The target is a transcription factor zinc-finger domain-containing protein from Gimesia, or possibly one domain of it.

Target sequence: MFYYIEELCPICRTGLIGFRMCSDNKTIALLCDECGSVWLNFEEISVESALFPESPEYYVEQLQSSLALSTGAKWATKDEIDTAGFTNLIAGESDSISD

Starting binder, a 64-residue minibinder: QKYKNISKKIWEQLFKLAKRAAKRPGKKRMFYNIAEILLEAAEAASPEEMQELLDLIREVDANN

This is the structural model for those sequences.
Amino acid sequence: MFYYIEELCPICRTGLIGFRMCSDNKTIALLCDECGSVWLNFEEISVESALFPESPEYYVEQLQSSLALSTGAKWATKDEIDTAGFTNLIAGESDSISD
Amino acid sequence: QKYKNISKKIWEQLFKLAKRAAKRPGKKRMFYNIAEILLEAAEAASPEEMQELLDLIREVDANN
């Protein structure tokens, strides 16, 4: 299950921006499911605030954590989003499973 | 719209993303959307980088 916010990705304009549980199994970041752009400030989703971590690990220095499935990251569950306090930002859900 | 605050570093990161999209089948829309940002932020790019972008756009246009 893939949960996304209301804003469409401002970079590629085709992707949904999902809640990503990072490899530290603690931090939730925003990640475009198409182009891989990342946002850390959930109130500022813009080209200027985007981060562009590199394949294959998608490491984000600011988090000292990675977003790739191979590093243990995954799309956050509903419970993880709720526990982190972001329930009100969920705009929809998808049964898509791709990373 | 105008992306006057885009740094050269961000411009170059976006260009790398555009180059990846240009190589992927079925990602022309993603490529054109990113390229639009790069063109609107041309002030951040060198003349050489801008020419490289224009050449890439022509290449993508030429591929059916």
């Amino acid at each position: 299950m893939f949960y996304y916010i209301e804003e469409l990705c401002p970079i590629c304009r085709t992707g949904l921006i999902g809640f990503r549980m990072c490899s530290d199994n603690k931090t939730i970041a925003l990640l475009c499911d198409e182009c891989g752009s990342v946002w850390l400030n959930f109130e500022e989703i813009s080209v200027e605030s985007a981060l562009f971590p590199e394949s294959p690990e998608y490491y984000v220095e600011q988090l000292q954590s990675s977003l790739a499935l191979s590093t243990g990251a995954k799309w956050a569950t509903k419970d993880e989003i709720d526990t982190a306090g972001f329930t009100n930002l969920i705009a929809g859900e998808s049964d898509s499973i791709s990373d | 719209q105008k992306y006057k605050n885009i740094s050269k570093k961000i411009w170059e990161q976006l260009f790398k993303l555009a180059k990846r999209a240009a190589k992927r089948p079925g990602k022309k829309r993603m490529f054109y959307n990113i390229a639009e940002i790069l063109l609107e932020a041309a002030e951040a790019a060198s003349p050489e980088e801008m020419q490289e972008l224009l050449d890439l756009i022509r290449e993508v246009d030429a591929n059916n």

All structures here are predictions, and each outcome is computed from the modelled interface rather than measured.

## Variant 1: Tyr3 to Phe, Ile37 to Tyr

With the binder's Tyr3 changed to Phe and Ile37 to Tyr, the modelled interface deteriorates. In the starting design, Tyr3 in the N-terminal loop touches the target's Val47, while Ile37 in helix 2 rests against the target's Ile11 and Val47. The variant cannot be placed reliably on the target. A large ring at position 37 may crowd this hydrophobic patch, but the two edits cannot be judged separately. The starting design remains the baseline.

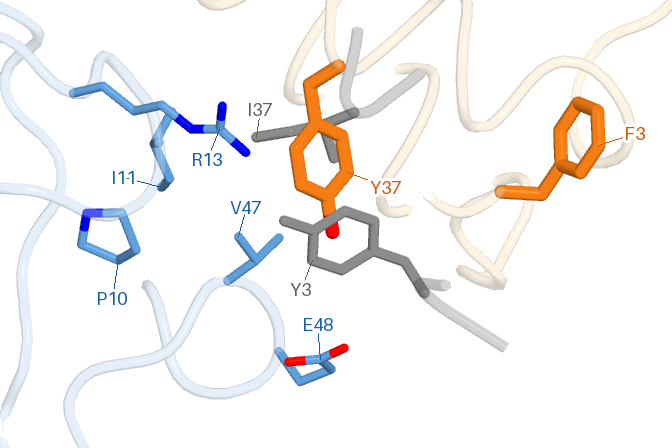
Ile37 to Tyr and Tyr3 to Phe, with old side chains in gray, new ones in orange, and the target's Pro10, Ile11, Arg13, Val47 and Glu48 in blue. Here and below, any dashes link polar atoms that lie close in one sampled model; the discussion ignores those that don't recur across predictions.

## Variant 2: Gln1 to Pro

Changing the binder's Gln1 to Pro improves the modelled interface. Neither residue makes lasting contact with the target from this spot at the tip of the N-terminal loop, so direct contacts do not explain the gain. Proline restricts the backbone and might influence how the loop lies. This variant becomes the baseline.

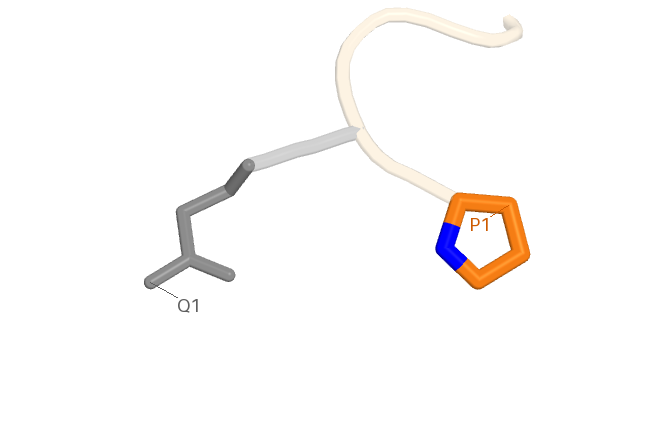
Gln1 to Pro, with the old binder laid onto the new pose and no target residue near enough to draw.

## Variant 3: Tyr3 to Arg, Leu14 to Phe

The binder's Tyr3 becomes Arg and Leu14 becomes Phe, and the modelled interface deteriorates sharply. In the current baseline, Tyr3 touches the target's Val47 and hydrogen-bonds to its Arg13. Leu14, in helix 1, lies against the target's Ile11 and Phe52. No dependable binding arrangement emerges for the variant. Repulsion between two arginines or crowding by the new ring could be responsible, and both edits are dropped.

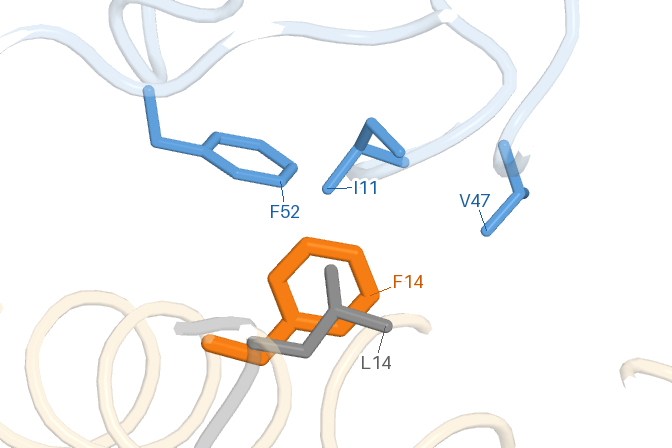
Leu14 to Phe, shown with the target's Ile11, Val47 and Phe52.

## Variant 4: Asn33 to Tyr

Replacing Asn33 with Tyr in the binder's helix 2 makes the modelled interface deteriorate badly. Asn33 hydrogen-bonds to the backbone of the target's Cys12 and nestles against Cys12 and Arg13. Tyrosine touches both and reaches the target's Thr14, but loses the hydrogen bond.

Elsewhere, the binder's Ile34 gains contact with Cys12, while its Tyr3, Ile10 and Arg29 lose their links to the target's Arg13, Glu48 and Thr14, respectively. These changes suggest that the ring disturbs the fit well beyond its own site. Asn33 stays.

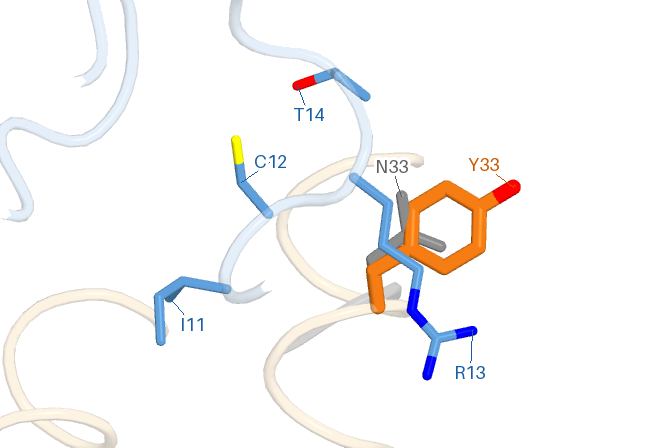
Asn33 to Tyr beside the target's Ile11, Cys12, Arg13 and Thr14.

## Variant 5: Gln13 to Lys

When the binder's Gln13 becomes Lys, the modelled interface deteriorates greatly. Both side chains reach from helix 1 to the target's Phe52, though in the variant the binder's Ile10 loses touch with the target's Glu48. A charged tip may suit this spot less well than a neutral amide, but the contacts hardly account for so large a decline. The baseline keeps Gln13.

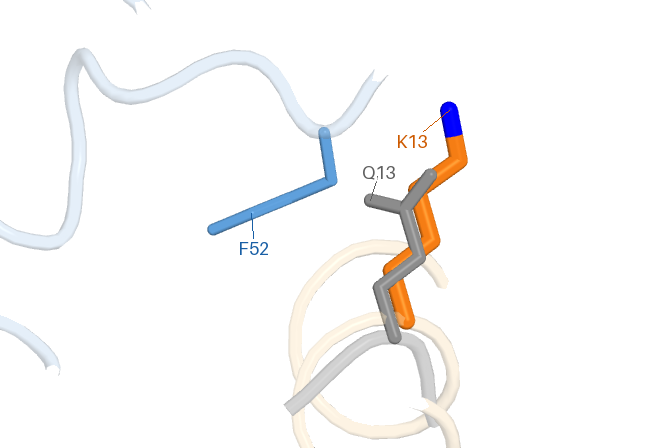
Gln13 to Lys next to the target's Phe52.

## Variant 6: Ile10 to Gln

With Gln in place of the binder's Ile10, the modelled interface improves. Isoleucine, in helix 1, simply leans against the target's Glu48. Glutamine hydrogen-bonds to the backbone of the target's Glu48 and Ala50 and also touches its Phe52. An amide can satisfy exposed backbone groups as a hydrocarbon cannot, which probably explains the gain.

The binder's Tyr3 gives up its hydrogen bond to the target's Arg13, but the binder's Lys2 is no longer close to that arginine either, which may relieve repulsion. Gln10 joins the baseline.

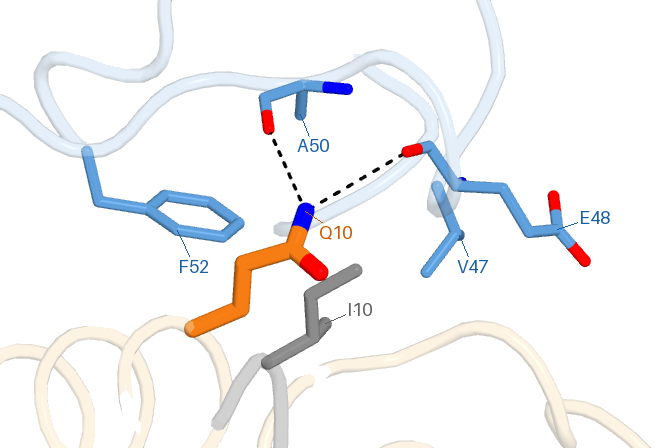
Ile10 to Gln with the target's Val47, Glu48, Ala50 and Phe52.

## Variant 7: Asn5 to Glu, Leu14 to Phe

Pairing Asn5 to Glu with Leu14 to Phe in the binder causes the modelled interface to deteriorate steeply. Asn5, in the N-terminal loop, only grazes the target's Glu48, and glutamate makes no persistent contact. At position 14, phenylalanine keeps the target's Ile11 and adds Val47 and Ala50, but loses Phe52. The ring may sit poorly in the space leucine fills, or the added negative charge may be unwelcome near Glu48. Neither edit is kept.

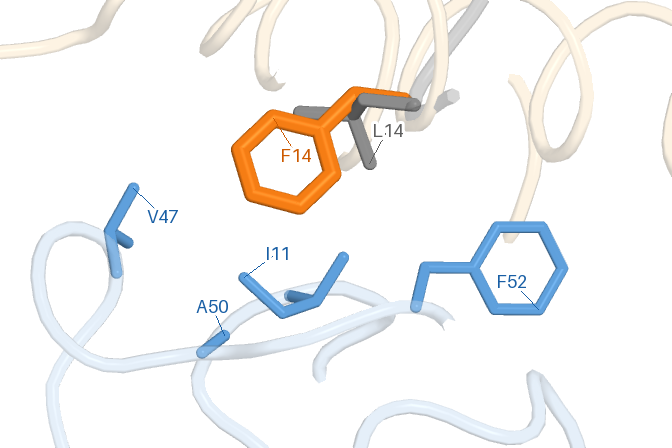
Leu14 to Phe among the target's Ile11, Val47, Ala50 and Phe52.

## Variant 8: Ile6 to Tyr, Asn64 to Gln

The binder's Ile6 changes to Tyr and Asn64 to Gln, and the modelled interface improves. Ile6, in the N-terminal loop, touches the target's Val47 and Glu48. Tyrosine no longer touches Glu48, but stays against Val47 and hydrogen-bonds to its backbone, a useful combination for a side chain that has both a ring and a hydroxyl. The C-terminal residue 64 has no regular target partner in either form. The new bond is a plausible explanation, although the edits are not tested apart. Both enter the baseline.

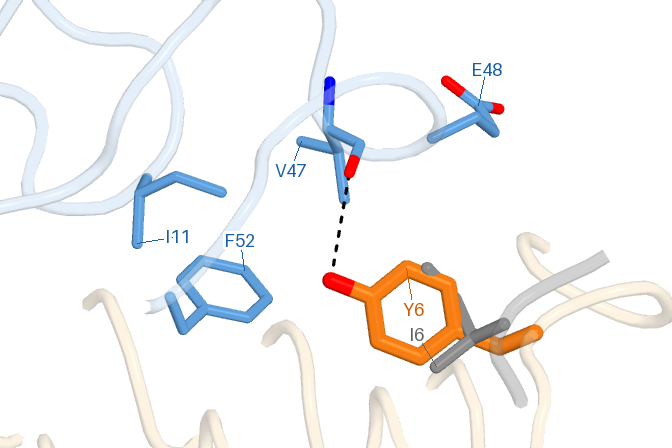
Ile6 to Tyr near the target's Ile11, Val47, Glu48 and Phe52.

## Variant 9: Glu12 to Lys

Swapping the binder's Glu12 for Lys leaves the modelled interface essentially unchanged. Neither side chain engages the target from this position in helix 1, which is probably why even a charge reversal matters so little. The baseline retains Glu12.

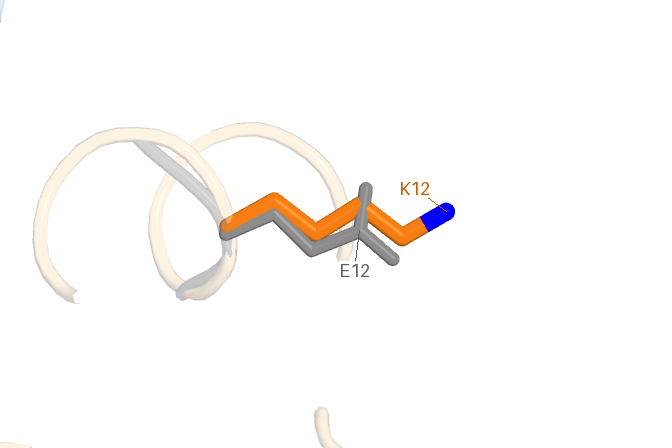
Glu12 to Lys, with no target residue close enough to show.

## Variant 10: Gln13 to Phe

The binder's Gln13 is replaced with Phe, and the modelled interface deteriorates severely. Glutamine lies against the target's Phe52, where a second ring could in principle stack, yet the prediction finds no convincing placement for this variant. Together with the lysine result, this suggests a site that is particular about shape and polarity. The edit is discarded.

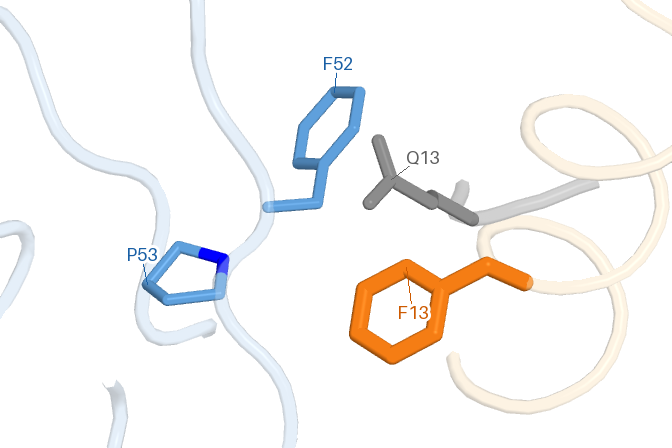
Gln13 to Phe alongside the target's Phe52 and Pro53.

## Variant 11: Phe15 to Leu

After the binder's Phe15 becomes Leu, the modelled interface holds about level. This helix 1 position stays clear of the target with either residue, and the smaller hydrophobic side chain appears to be tolerated. The baseline stays as it is.

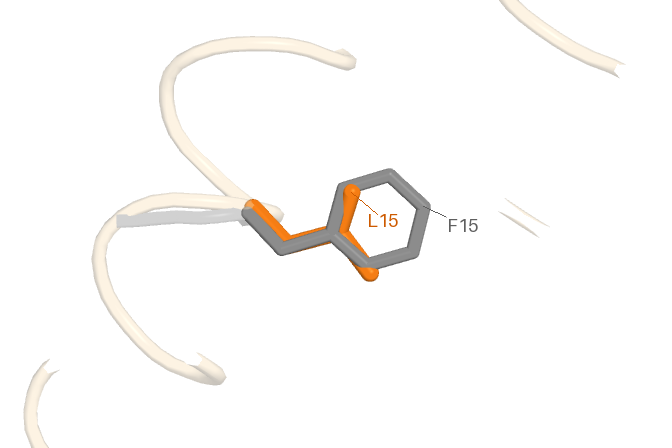
Phe15 to Leu, with no target residue within drawing range.

## Variant 12: Asn33 to Met

Putting Met in place of the binder's Asn33 makes the modelled interface deteriorate heavily, and the binder's position becomes uncertain. Methionine is more flexible than tyrosine, but cannot reproduce the amide's hydrogen bond to the backbone of the target's Cys12. Ring bulk alone therefore seems unlikely to be the problem at this site. Asn33 is retained.

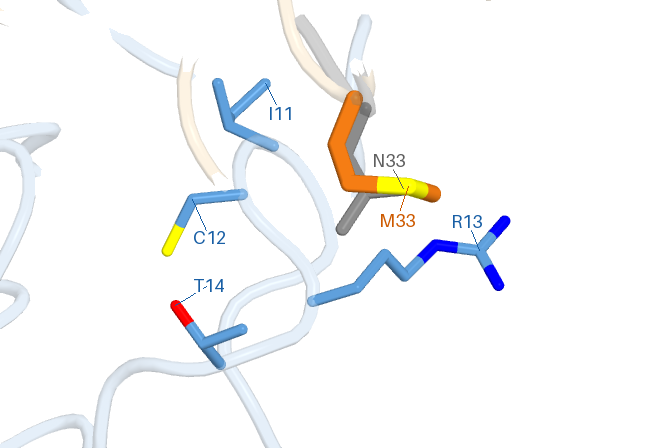
Asn33 to Met with the target's Ile11, Cys12, Arg13 and Thr14.

## Variant 13: Leu14 to Trp

For the binder's Leu14 to Trp, the modelled interface deteriorates drastically. Leucine contacts the target's Phe52 in the current baseline, whereas tryptophan yields no trustworthy model of the complex. This single edit suggests limited room at position 14, consistent with both paired variants that carry phenylalanine there. Leu14 stays.

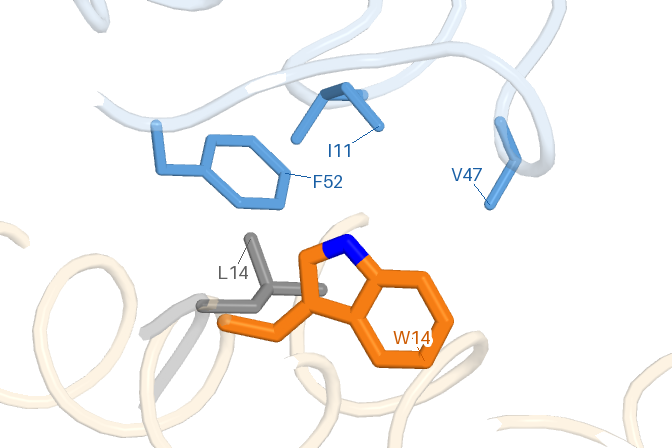
Leu14 to Trp beside the target's Ile11, Val47 and Phe52.

## Variant 14: Arg20 to Ile

Exchanging the binder's Arg20 for Ile barely alters the modelled interface. Arg20, in helix 1, forms a salt bridge with the target's Glu54 in the starting design, but now hydrogen-bonds to its Tyr58. Isoleucine loses that bond and finds no replacement. The interaction seems dispensable, perhaps because water competes well for such polar groups. With no gain, Arg20 remains.

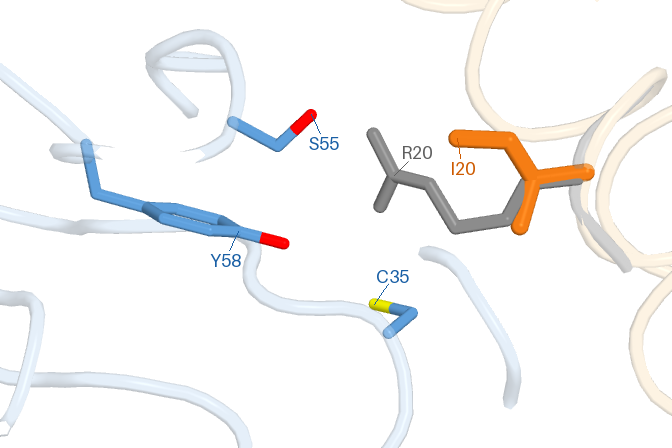
Arg20 to Ile, shown with the target's Cys35, Ser55 and Tyr58.

## Variant 15: Tyr3 to Phe, Ile34 to Tyr

The binder's Tyr3 goes to Phe and Ile34 to Tyr, and the modelled interface deteriorates by a wide margin. In the baseline, Tyr3 touches the target's Val47 and Glu48, and Ile34 in helix 2 sits against its Ile11. The variant has no well-defined position on the target. As in variant 1, a ring may be too large beside Ile11, but both variants also remove the Tyr3 hydroxyl, so the cause is unresolved. Neither edit is carried forward.

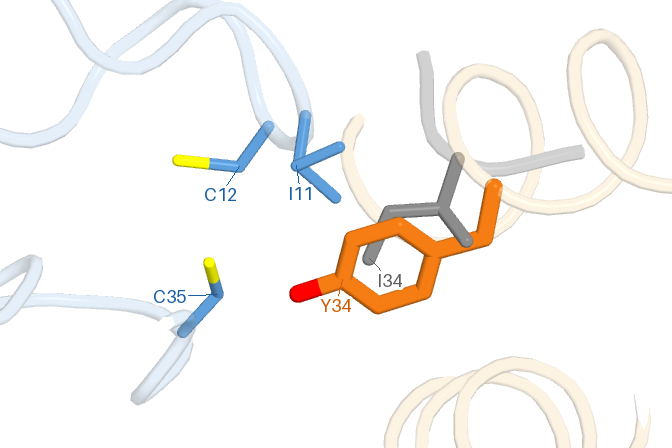
Ile34 to Tyr with the target's Ile11, Cys12 and Cys35.

## Variant 16: Asn33 to Leu

With the binder's Asn33 changed to Leu, the modelled interface deteriorates markedly, leaving no credible arrangement of the two chains. Leucine resembles asparagine in size and branching, but its side chain cannot hydrogen-bond to the backbone of the target's Cys12. Taken with tyrosine and methionine, it points to the small polar amide as the feature this site needs. The baseline keeps Asn33.

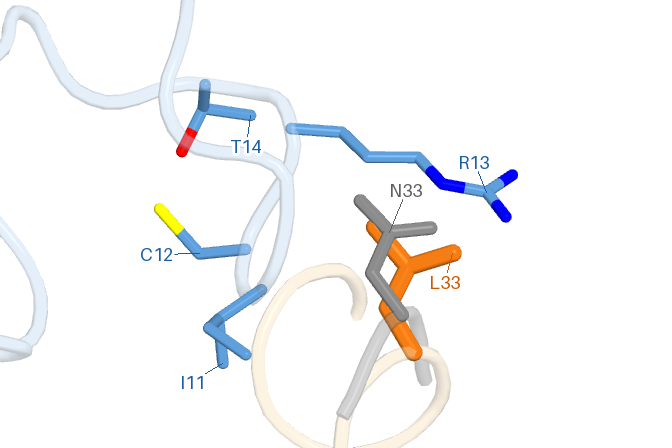
Asn33 to Leu next to the target's Ile11, Cys12, Arg13 and Thr14.

## Variant 17: Gln13 to Asn

Shorten the binder's Gln13 to Asn, and the modelled interface deteriorates. Asparagine still touches the target's Phe52, adds a hydrogen bond to its backbone and contacts the target's Glu54. These contacts do not explain the decline, and they show that extra interactions need not make a better design. Given the lysine and phenylalanine results, both the length and the neutral amide of glutamine may matter. Gln13 is kept.

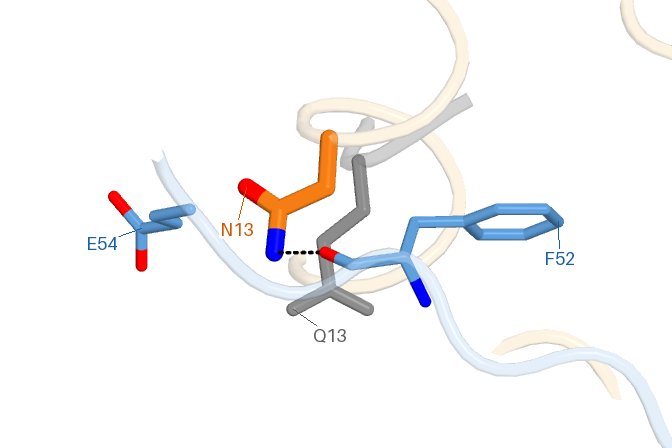
Gln13 to Asn with the target's Phe52 and Glu54.

## Variant 18: Lys16 to Pro

Turning the binder's Lys16 into Pro leaves the modelled interface much the same. The salt bridge from helix 1 to the target's Glu54 disappears, and proline makes no consistent contact, so this charge pair appears to contribute little. Proline usually destabilizes a helix, however, and an unchanged interface prediction does not establish that folding is unharmed. Lys16 stays in the baseline.

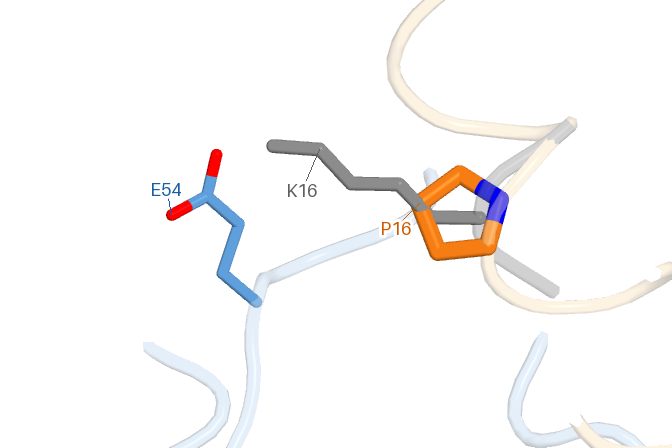
Lys16 to Pro, shown with the target's Glu54.

## Variant 19: Arg29 to Val, Glu43 to Pro

The binder's Arg29 becomes Val and Glu43 becomes Pro, with no appreciable change in the modelled interface. Both positions are in helix 2. Valine preserves arginine's contact with the target's Thr14, suggesting that this contact needs no charge, while residue 43 remains out of touch with the target. Neither edit is adopted.

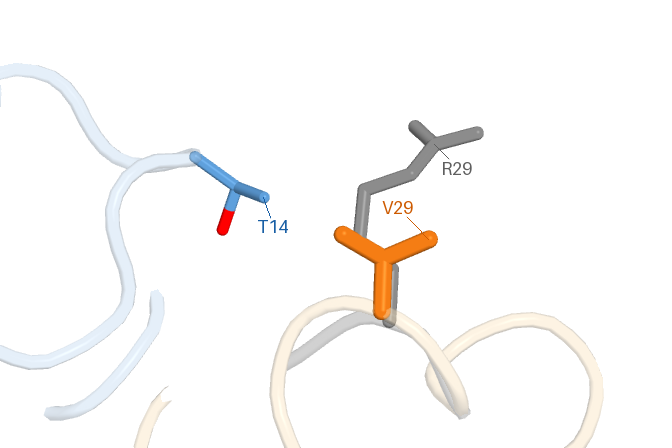
Arg29 to Val beside the target's Thr14.

## The resulting design

The best design overall is variant 8, which carries Gln1 to Pro, Ile6 to Tyr, Ile10 to Gln and Asn64 to Gln. Its modelled interface is confidently predicted and greatly improved over the start.

Final sequence: PKYKNYSKKQWEQLFKLAKRAAKRPGKKRMFYNIAEILLEAAEAASPEEMQELLDLIREVDANQ

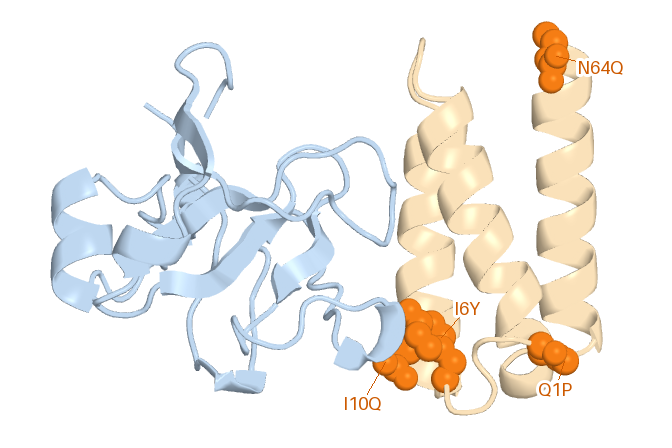
The whole final complex, with the target in pale blue, the binder in pale orange and the side chains that differ from the start as orange spheres.

## What this target wants from a binder

The predictions favor polar side chains that reach the target's backbone. The binder's Asn33 bonds to the target's Cys12, and every replacement tried is far worse. Gln10, bonded to the target's Glu48 in the final model, outperforms isoleucine. Tyr6 makes a similar bond to the target's Val47, though its benefit is not isolated.

Around these bonds, the models favor moderately sized hydrophobic residues. The binder's Leu14, Leu17, Met30, Ile34 and Ile37 together cover the target's Ile11, Cys12, Cys35, Val47 and Phe52, although Leu17 and Met30 are untested. Beside Phe52, binder position 13 prefers glutamine to lysine, phenylalanine or asparagine.

Charged residues at binder positions 16, 20 and 29 look replaceable in separate variants. The salt bridges from the binder's Lys27 and Glu36 to the target's Glu34 and Arg13, respectively, remain untested.

The predictions argue against losing the amide at binder position 33, changing Gln13 or enlarging Leu14 to an aromatic residue. They also suggest caution with rings at positions 34 and 37 and with replacing Tyr3, although that evidence comes only from paired edits.